Reading a nanobody interface through its substitutions

A phenylalanine on a loop, directly after a proline, is the most distinctive residue of this site on the Streptomyces nickel-type superoxide dismutase maturation protease. The binder is a nanobody. All structures and effects here come from making and comparing predictions, not from measurement.

Target: MRERRVRPVYAVEVTGPSMVPTLYEGDRLFVRNVNGPADVREGDVVVLRHPLQQDLLIVKRAVERREGGWWVLADNPFGPIADSSVFGTVPDELVLARALVRFRPPRELQRSVAGVLSWAASCVRPLSADRSFSRRLRAR

Starting nanobody: QLQLVESGGGLVQAGGSMRLSCAASGSIDGYLMGWHRQAPGKQRELVAAIKDGNTYYDDSVKGRFTISRDNTKNTVYLQMNSLKVEDTAVYYCARADPPNRGKAYWGQGTQVTVSS

Predicted starting complex, target first:
């Protein structure tokens, strides 16, 4: 038997295009481990093990609850991108963490004072549930 | 019905530069815009994307290609520098359609051929 572990918030780095424009490569994603299926809601951004390459961590949006798991989709509208439309429902045990906040590091090129202020205003964003993809999927 | 028309493609020597343009018949402000390419016998791949002030580049083109936009002209650009033979492809411009996931408006494509 094992008690629930306290799960701190920790960071992962975003790679690849699958969550563009929500997340860009180089963004830092602050996440908390999932303790059970109730910790994930429709529209949450989640970190999960790729069902066919379980040493590979991927980030997707949990768009629909299915039996025993989640139907997850990439936010990037420019398919083809591997998500549940390719590998099907992701079992609950492979959904590892829920994303809370993203931090976007500053762009390198020197910019005006306005550019620095614009970055400072937007460098940290909470990641809210987005159900628009879920509604469009089910409305088919 | 949004139309996208790419231009600026052609033949260029390896190491050279070329700038592609994508003129839209309607607004691009606030939309995710992307440049894709498809080489013969290969799948179309995302090369670069831009939304507002944020950009994405595929690893194969980072440091060599730059995506930009001019919202007043409804035009997206792809500046391609240090071109390689493997950059040879038809380049397509696309605008996302956020209400309809998986749907986008696509241009007809412009051929880029890089000779050694």
């Amino acid at each position: 038997m094992r008690e629930r572990r306290v799960r701190p918030v920790y960071a992962v780095e975003v790679t690849g295009p699958s969550m563009v424009p929500t997340l860009y490569e180089g963004d830092r994603l602050f996440v908390r481990n999932v303790n059970g299926p109730a910790d994930v809601r429709e529209g949450d951004v989640v970190v999960l093990r790729h069902p066919l390459q379980q040493d590979l961590l991927i980030v997707k949006r949990a768009v629909e609850r299915r039996e025993g798991g989640w139907w997850v989709l990439a936010d990037n509208p420019f398919g083809p991108i591997a998500d549940s439309s390719v590998f099907g429902t992701v079992p609950d045990e492979l959904v590892l963490a829920r994303a809370l906040v993203r931090f976007r590091p500053p762009r390198e090129l020197q910019r005006s004072v306005a550019g620095v202020l614009s970055w400072a205003a937007s460098c940290v964003r909470p990641l809210s549930a987005d159900r628009s993809f879920s509604r469009r999927l089910r409305a088919r | 019905q949004l139309q996208l028309v790419e231009s600026g493609g052609g033949l260029v020597q390896a190491g050279g530069s070329m700038r592609l343009s994508c003129a839209a018949s309607g607004s691009i402000d606030g939309y995710l815009m992307g440049w894709h390419r498809q080489a013969p016998g290969k799948q179309r791949e995302l090369v670069a994307a831009i939304k507002d002030g944020n950009t994405y580049y595929d690893d194969s083109v980072k440091g060599r290609f730059t995506i930009s936009r001019d919202n007043t002209k409804n035009t997206v650009y792809l500046q391609m520098n240090s071109l390689k033979v493997e950059d040879t492809a038809v380049y397509y411009c696309a605008r996302a359609d956020p209400p309809n996931r998986g749907k986008a408006y696509w241009g007809q494509g412009t051929q880029v051929t890089v000779s050694s």

Numbering runs sequentially along each chain and follows no antibody scheme. The phenylalanine is target F78, initially surrounded by binder L32, H36, A94, A96 and A104. The binder's CDR2 faces target P17, V20, P21 and Y24, while its CDR3 reaches the helical target residues F133 and R136. Each round modifies the parent, the best design so far, and is compared with it.

Q: What does G34K, in CDR1, do to the starting design?

A: Predicted affinity falls sharply. Binder G34 only grazes target F78, and the lysine variant cannot be placed reliably on the target. A long, charged side chain probably has no room beside the ring. The parent stays.

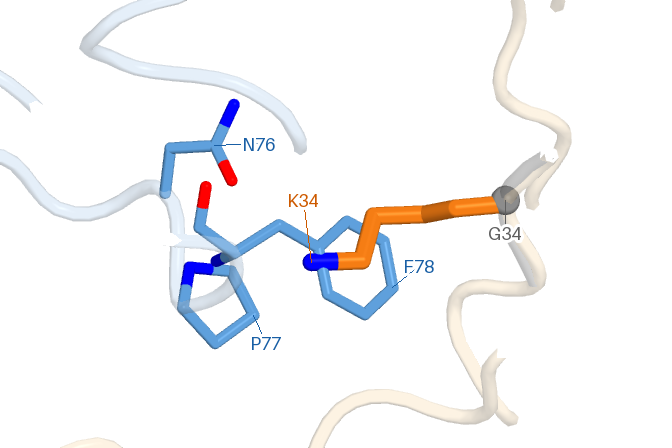
G34K laid onto the parent's pose near target N76, P77 and F78, with the old residue gray, the new one orange and the target's residues blue. These views use one predicted model apiece and draw its polar contacts as dashes; only those that persist from model to model count as bonds in the text.

Q: How does N100S+G102Q, in CDR3, fare?

A: Predicted binding is weaker, and the pair is dropped. In the parent, N100 brushes target R136 and G102 brushes target P77. The variant's pose is uncertain, so the contacts cannot explain the loss or assign it to either substitution.

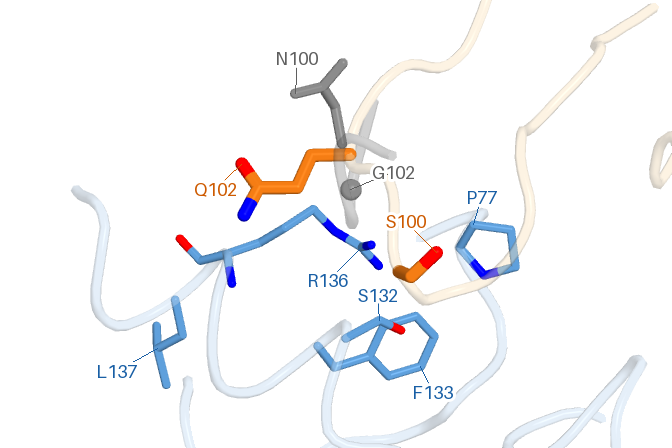
N100S+G102Q laid onto the parent's pose near target P77, F133 and R136.

Q: What follows from A104V, further along CDR3?

A: Predicted affinity rises greatly. Binder A104 rests against target F78 alone, whereas valine meets both P77 and F78. Its two extra methyl groups plausibly cover more of these adjoining nonpolar rings. This variant becomes the parent.

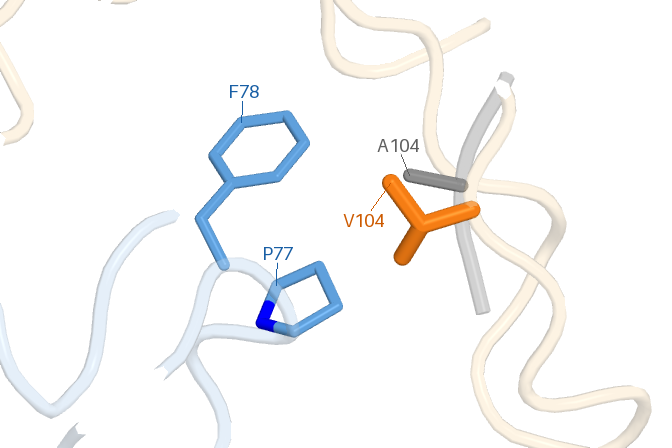
A104V beside target P77 and F78.

Q: What is the effect of R101N, in the same loop?

A: The substitution is predicted to be beneficial and is kept. Although binder R101 contacts target L73, A74 and F133 in the starting design, in the current parent it only skims target R136, as does the asparagine. The contacts do not explain the gain, though removing a positive charge near a target arginine may help.

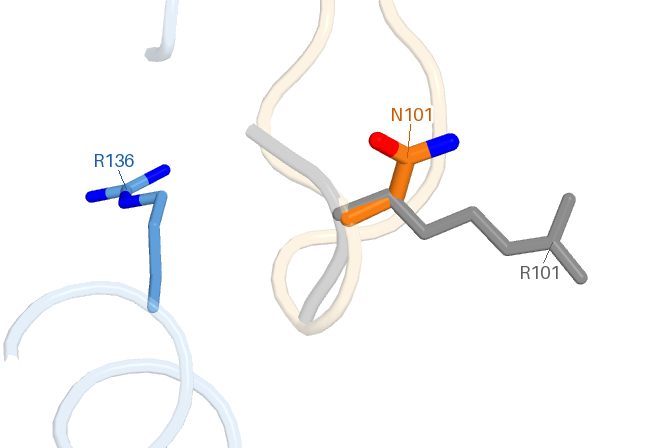
R101N beside target R136.

Q: How does A49Y+N54D, in CDR2, compare with the parent?

A: Predicted binding is much weaker, and neither substitution is kept. Binder A49 scarcely reaches target V20, while tyrosine presses against P17, V20 and F78. Binder D54 retains the asparagine's contact with target Y24 and adds salt bridges to target R104 and R107. However, binder L46 loses target F78, and binder Y56 loses target V20. The bulky tyrosine may displace its neighbours, but the two effects cannot be separated. New contacts alone do not guarantee a better design.

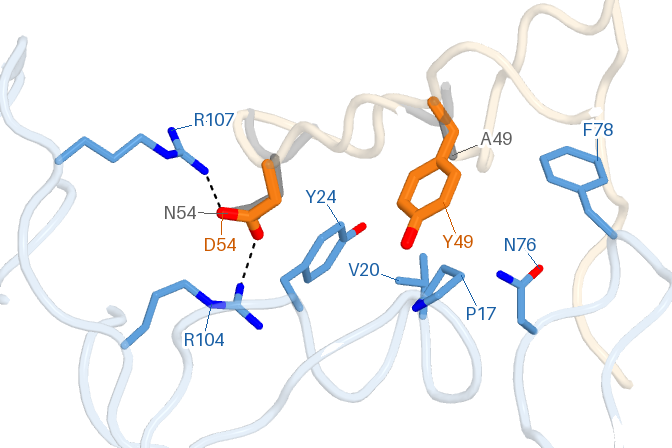
A49Y+N54D among target P17, V20, Y24, F78, R104 and R107.

Q: What happens when K51D reverses a charge in CDR2?

A: The change is predicted to be roughly neutral, so the parent stays. Binder K51 lies against target P21, whereas aspartate contacts target Y24 and hydrogen-bonds to it. Binder Y56 again loses target V20. Gains and losses seem to cancel, suggesting that the positive charge is dispensable.

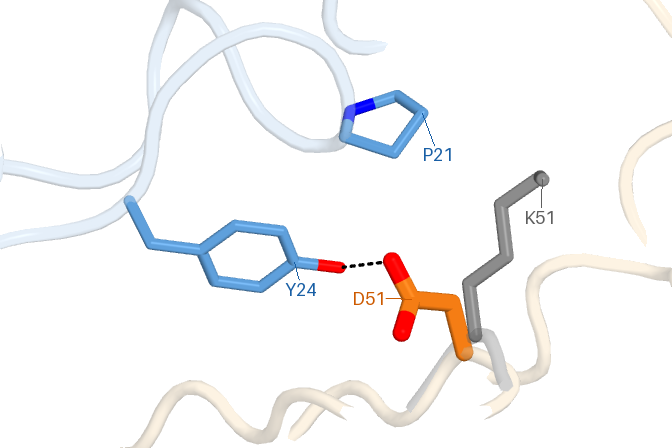
K51D beside target P21 and Y24.

Q: What does K51F+P99W do, with an aromatic ring added to each of CDR2 and CDR3?

A: Predicted affinity rises, and both substitutions pass into the parent. Binder F51 keeps the lysine's contact with target P21. Binder W99 keeps the proline's contact with target F133, reaches P21 too, and makes a backbone hydrogen bond to R136. Nearby, binder P98 gains target P21 as binder L32 loses it, and the backbones of binder P98 and N100 bond to target R140. The broad tryptophan ring may bridge the target's loop and helix, although this round does not isolate its share.

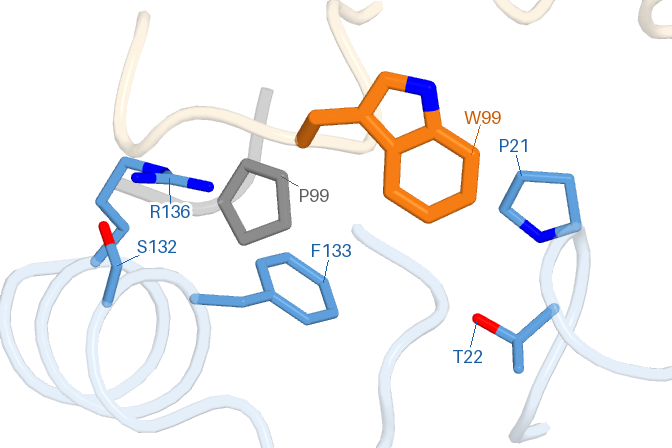
P99W among target P21, F133 and R136.

Q: How does Y56L, in CDR2, affect the design?

A: It is predicted to be strongly deleterious and is discarded. Binder Y56 spans target P17, V20 and Y24, but leucine reaches only the first two. Binder A49 gains a contact with target F78, while binder N100 loses its bond to target R140. This patch appears to need the reach of an aromatic ring as well as hydrophobicity.

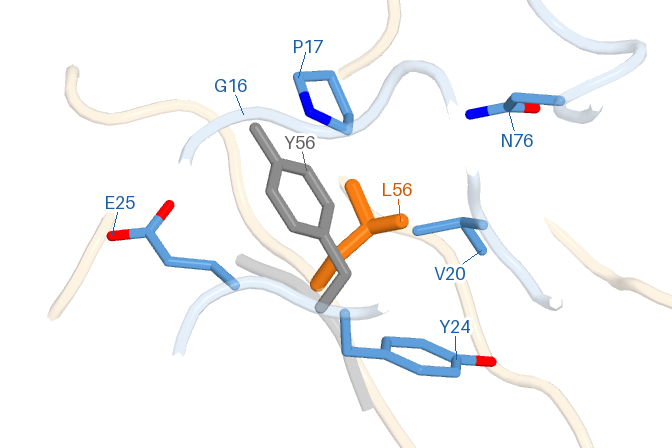
Y56L beside target P17, V20 and Y24.

Q: What about N54W, two residues away?

A: Predicted affinity falls steeply, so the parent is retained. Binder N54 sits against target Y24 and R104, whereas tryptophan lies on V20 and Y24. Binder Y56 loses exactly those two partners, and the bond from binder N100 to target R140 disappears. The new ring seems to compete for surface the tyrosine already covers.

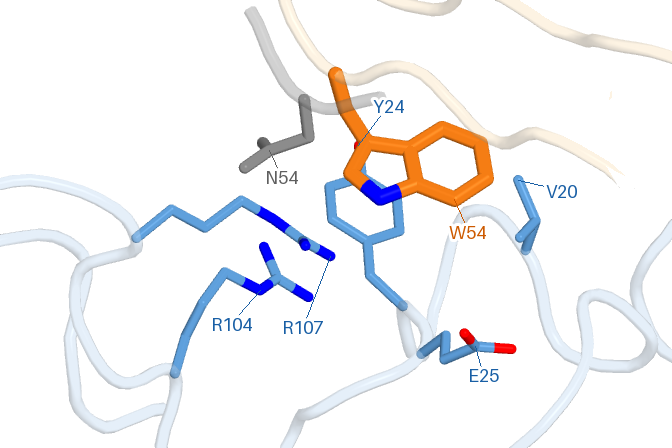
N54W among target V20, Y24 and R104.

Q: What comes of A94F, at the base of CDR3?

A: Predicted binding is far weaker, and alanine stays. Binder A94 lies directly against target F78, and the variant has no dependable modelled pose. The small methyl group probably leaves space for the target's ring that a second ring would take up.

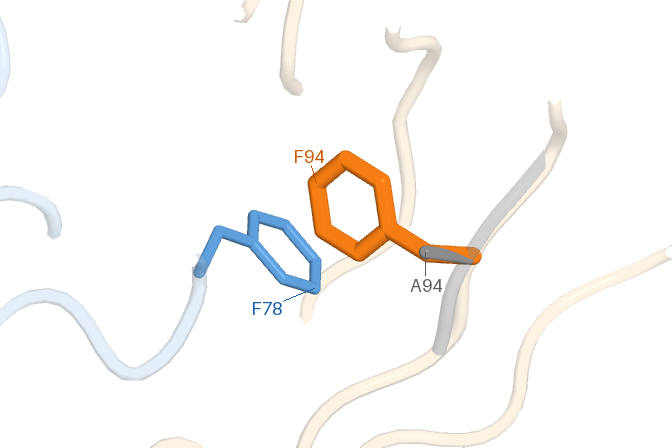
A94F laid onto the parent's pose beside target F78.

Q: How does the parent respond to W99G, in CDR3?

A: There is a large fall in predicted affinity, and tryptophan is retained. Glycine makes a backbone-to-backbone hydrogen bond with target S132 but gives up P21, F133 and R136. Binder L32 regains target P21 from binder P98, and both backbone bonds to target R140 vanish. This suggests that the tryptophan supplies packing and also steadies a loop that glycine leaves too flexible.

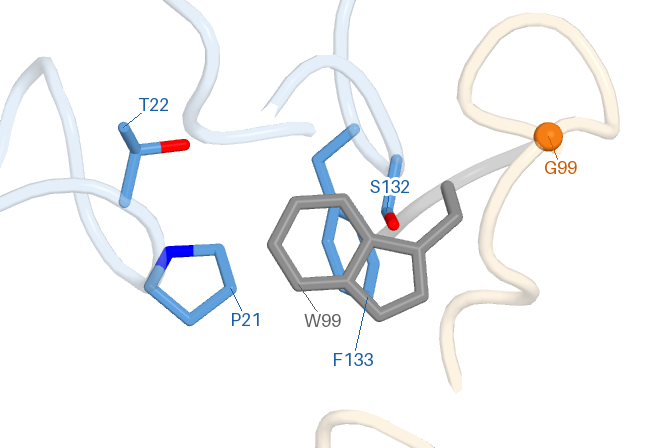
W99G near target P21, S132 and F133.

Q: What does V104F do in CDR3?

A: It is predicted to be highly deleterious, and valine remains. Binder V104 fits against target P77 and F78, while the phenylalanine variant cannot be positioned with confidence. Taken with A104V, this suggests a preferred size: alanine covers too little, and phenylalanine is too bulky.

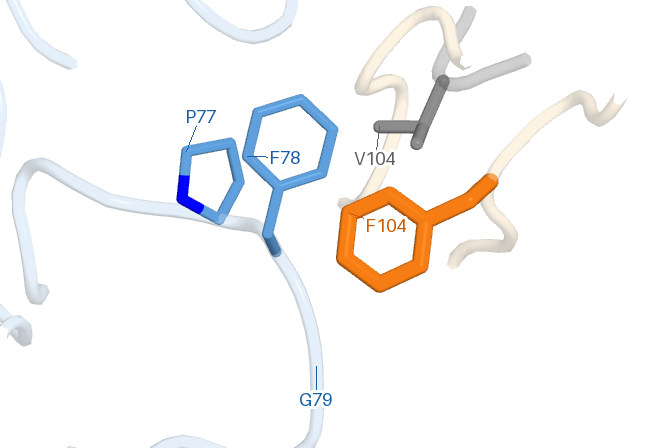
V104F beside target P77, F78 and G79.

Q: What is the result of F51Y+T55R, in CDR2?

A: Predicted binding becomes much weaker, and the pair is set aside. In the parent, F51 rests on target P21 and T55 lightly touches target Y24. With no trustworthy pose for the variant, it is unclear whether the added hydroxyl, the long charged arginine or both are responsible.

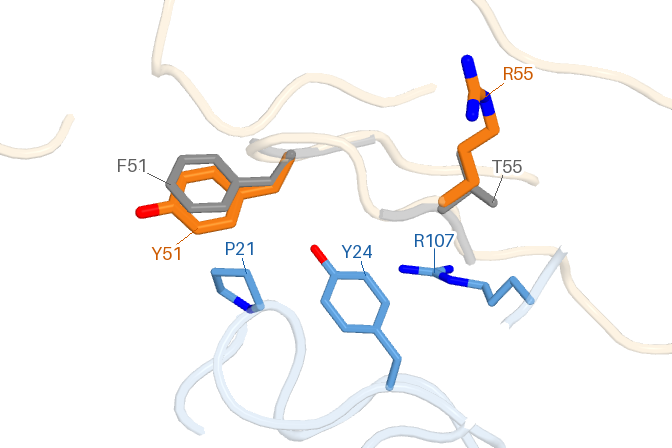
F51Y+T55R laid onto the parent's pose near target P21, Y24 and R107.

Q: How does Y56G+A94L, spanning CDR2 and CDR3, turn out?

A: Predicted affinity falls heavily, leaving the parent in place. Binder Y56 covers target P17, V20 and Y24, and binder A94 adjoins target F78, but the variant's placement is unresolved. Glycine presumably strips one patch while leucine crowds the other. Both readings agree with the earlier single substitutions, though neither is isolated here.

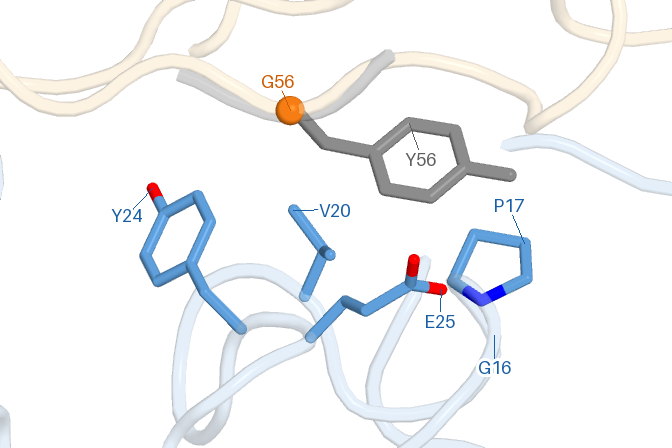
Y56G laid onto the parent's pose near target P17, V20 and Y24.

Q: What happens with N54Q+R95N, in the same two loops?

A: The pair is predicted to be strongly deleterious and is not kept. Binder Q54, one methylene longer than asparagine, holds target Y24 but loses target R104. Binder position 95 only grazes target F78 either way. Further off, binder N100 loses its bond to target R140, and binder N101 comes away from target A139 and R140. CDR3 may have shifted, through either substitution.

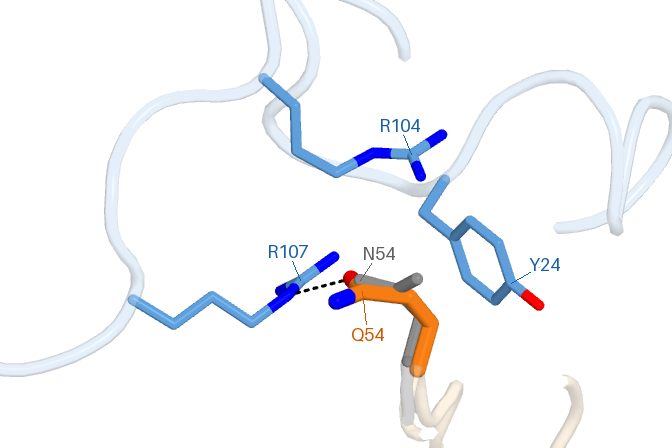
N54Q beside target Y24, R104 and R107.

Q: What is the effect of T55S+N100E, again in CDR2 and CDR3?

A: Predicted binding is far weaker, so the parent stands. Binder position 55 stays at the fringe of target Y24. Binder N100 lies against target R136, hydrogen-bonds to it and makes a backbone bond to R140, whereas glutamate hardly reaches R136. Binder P98 and N101 also lose target R140. An acid might seem suited to two arginines, but fit may matter more than charge here, although a contribution from T55S cannot be excluded.

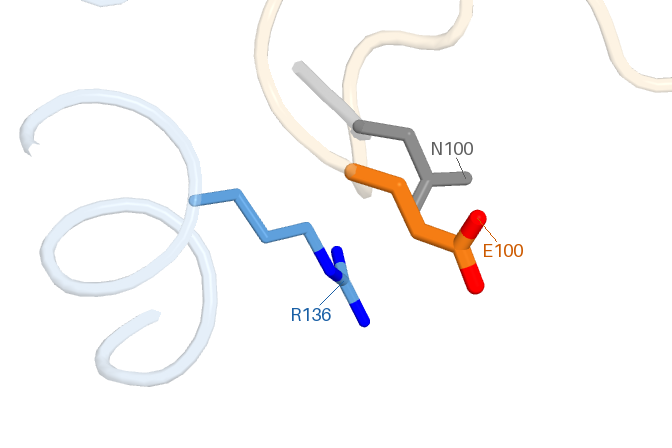
N100E beside target R136.

The best design of the series carries K51F+P99W+R101N+A104V. Its interface is modelled with confidence, and its predicted binding is far stronger than that of the start.

Its sequence: QLQLVESGGGLVQAGGSMRLSCAASGSIDGYLMGWHRQAPGKQRELVAAIFDGNTYYDDSVKGRFTISRDNTKNTVYLQMNSLKVEDTAVYYCARADPWNNGKVYWGQGTQVTVSS

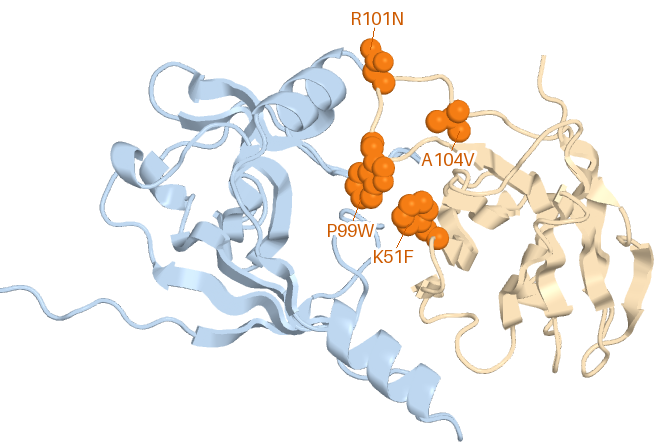
The whole final complex, with the target pale blue, the binder pale orange and the side chains of K51F+P99W+R101N+A104V as orange spheres.

The predictions favor a binder that encloses target P77 and F78 without crowding them. Binder L32, H36 and A96 line this region, with valine preferred at 104 and small residues at 34 and 94. Across target P17, V20 and Y24, they favor tyrosine at binder position 56, with a compact asparagine at 54. Toward target F133, R136 and R140, they favor tryptophan at binder position 99, which also reaches target P21, followed by neutral asparagines at 100 and 101. Binder position 51 appears more tolerant, with phenylalanine against target P21 in the best design. The predictions argue against large side chains around target F78, against shrinking binder Y56 or W99, and against adding contacts that displace those of their neighbours.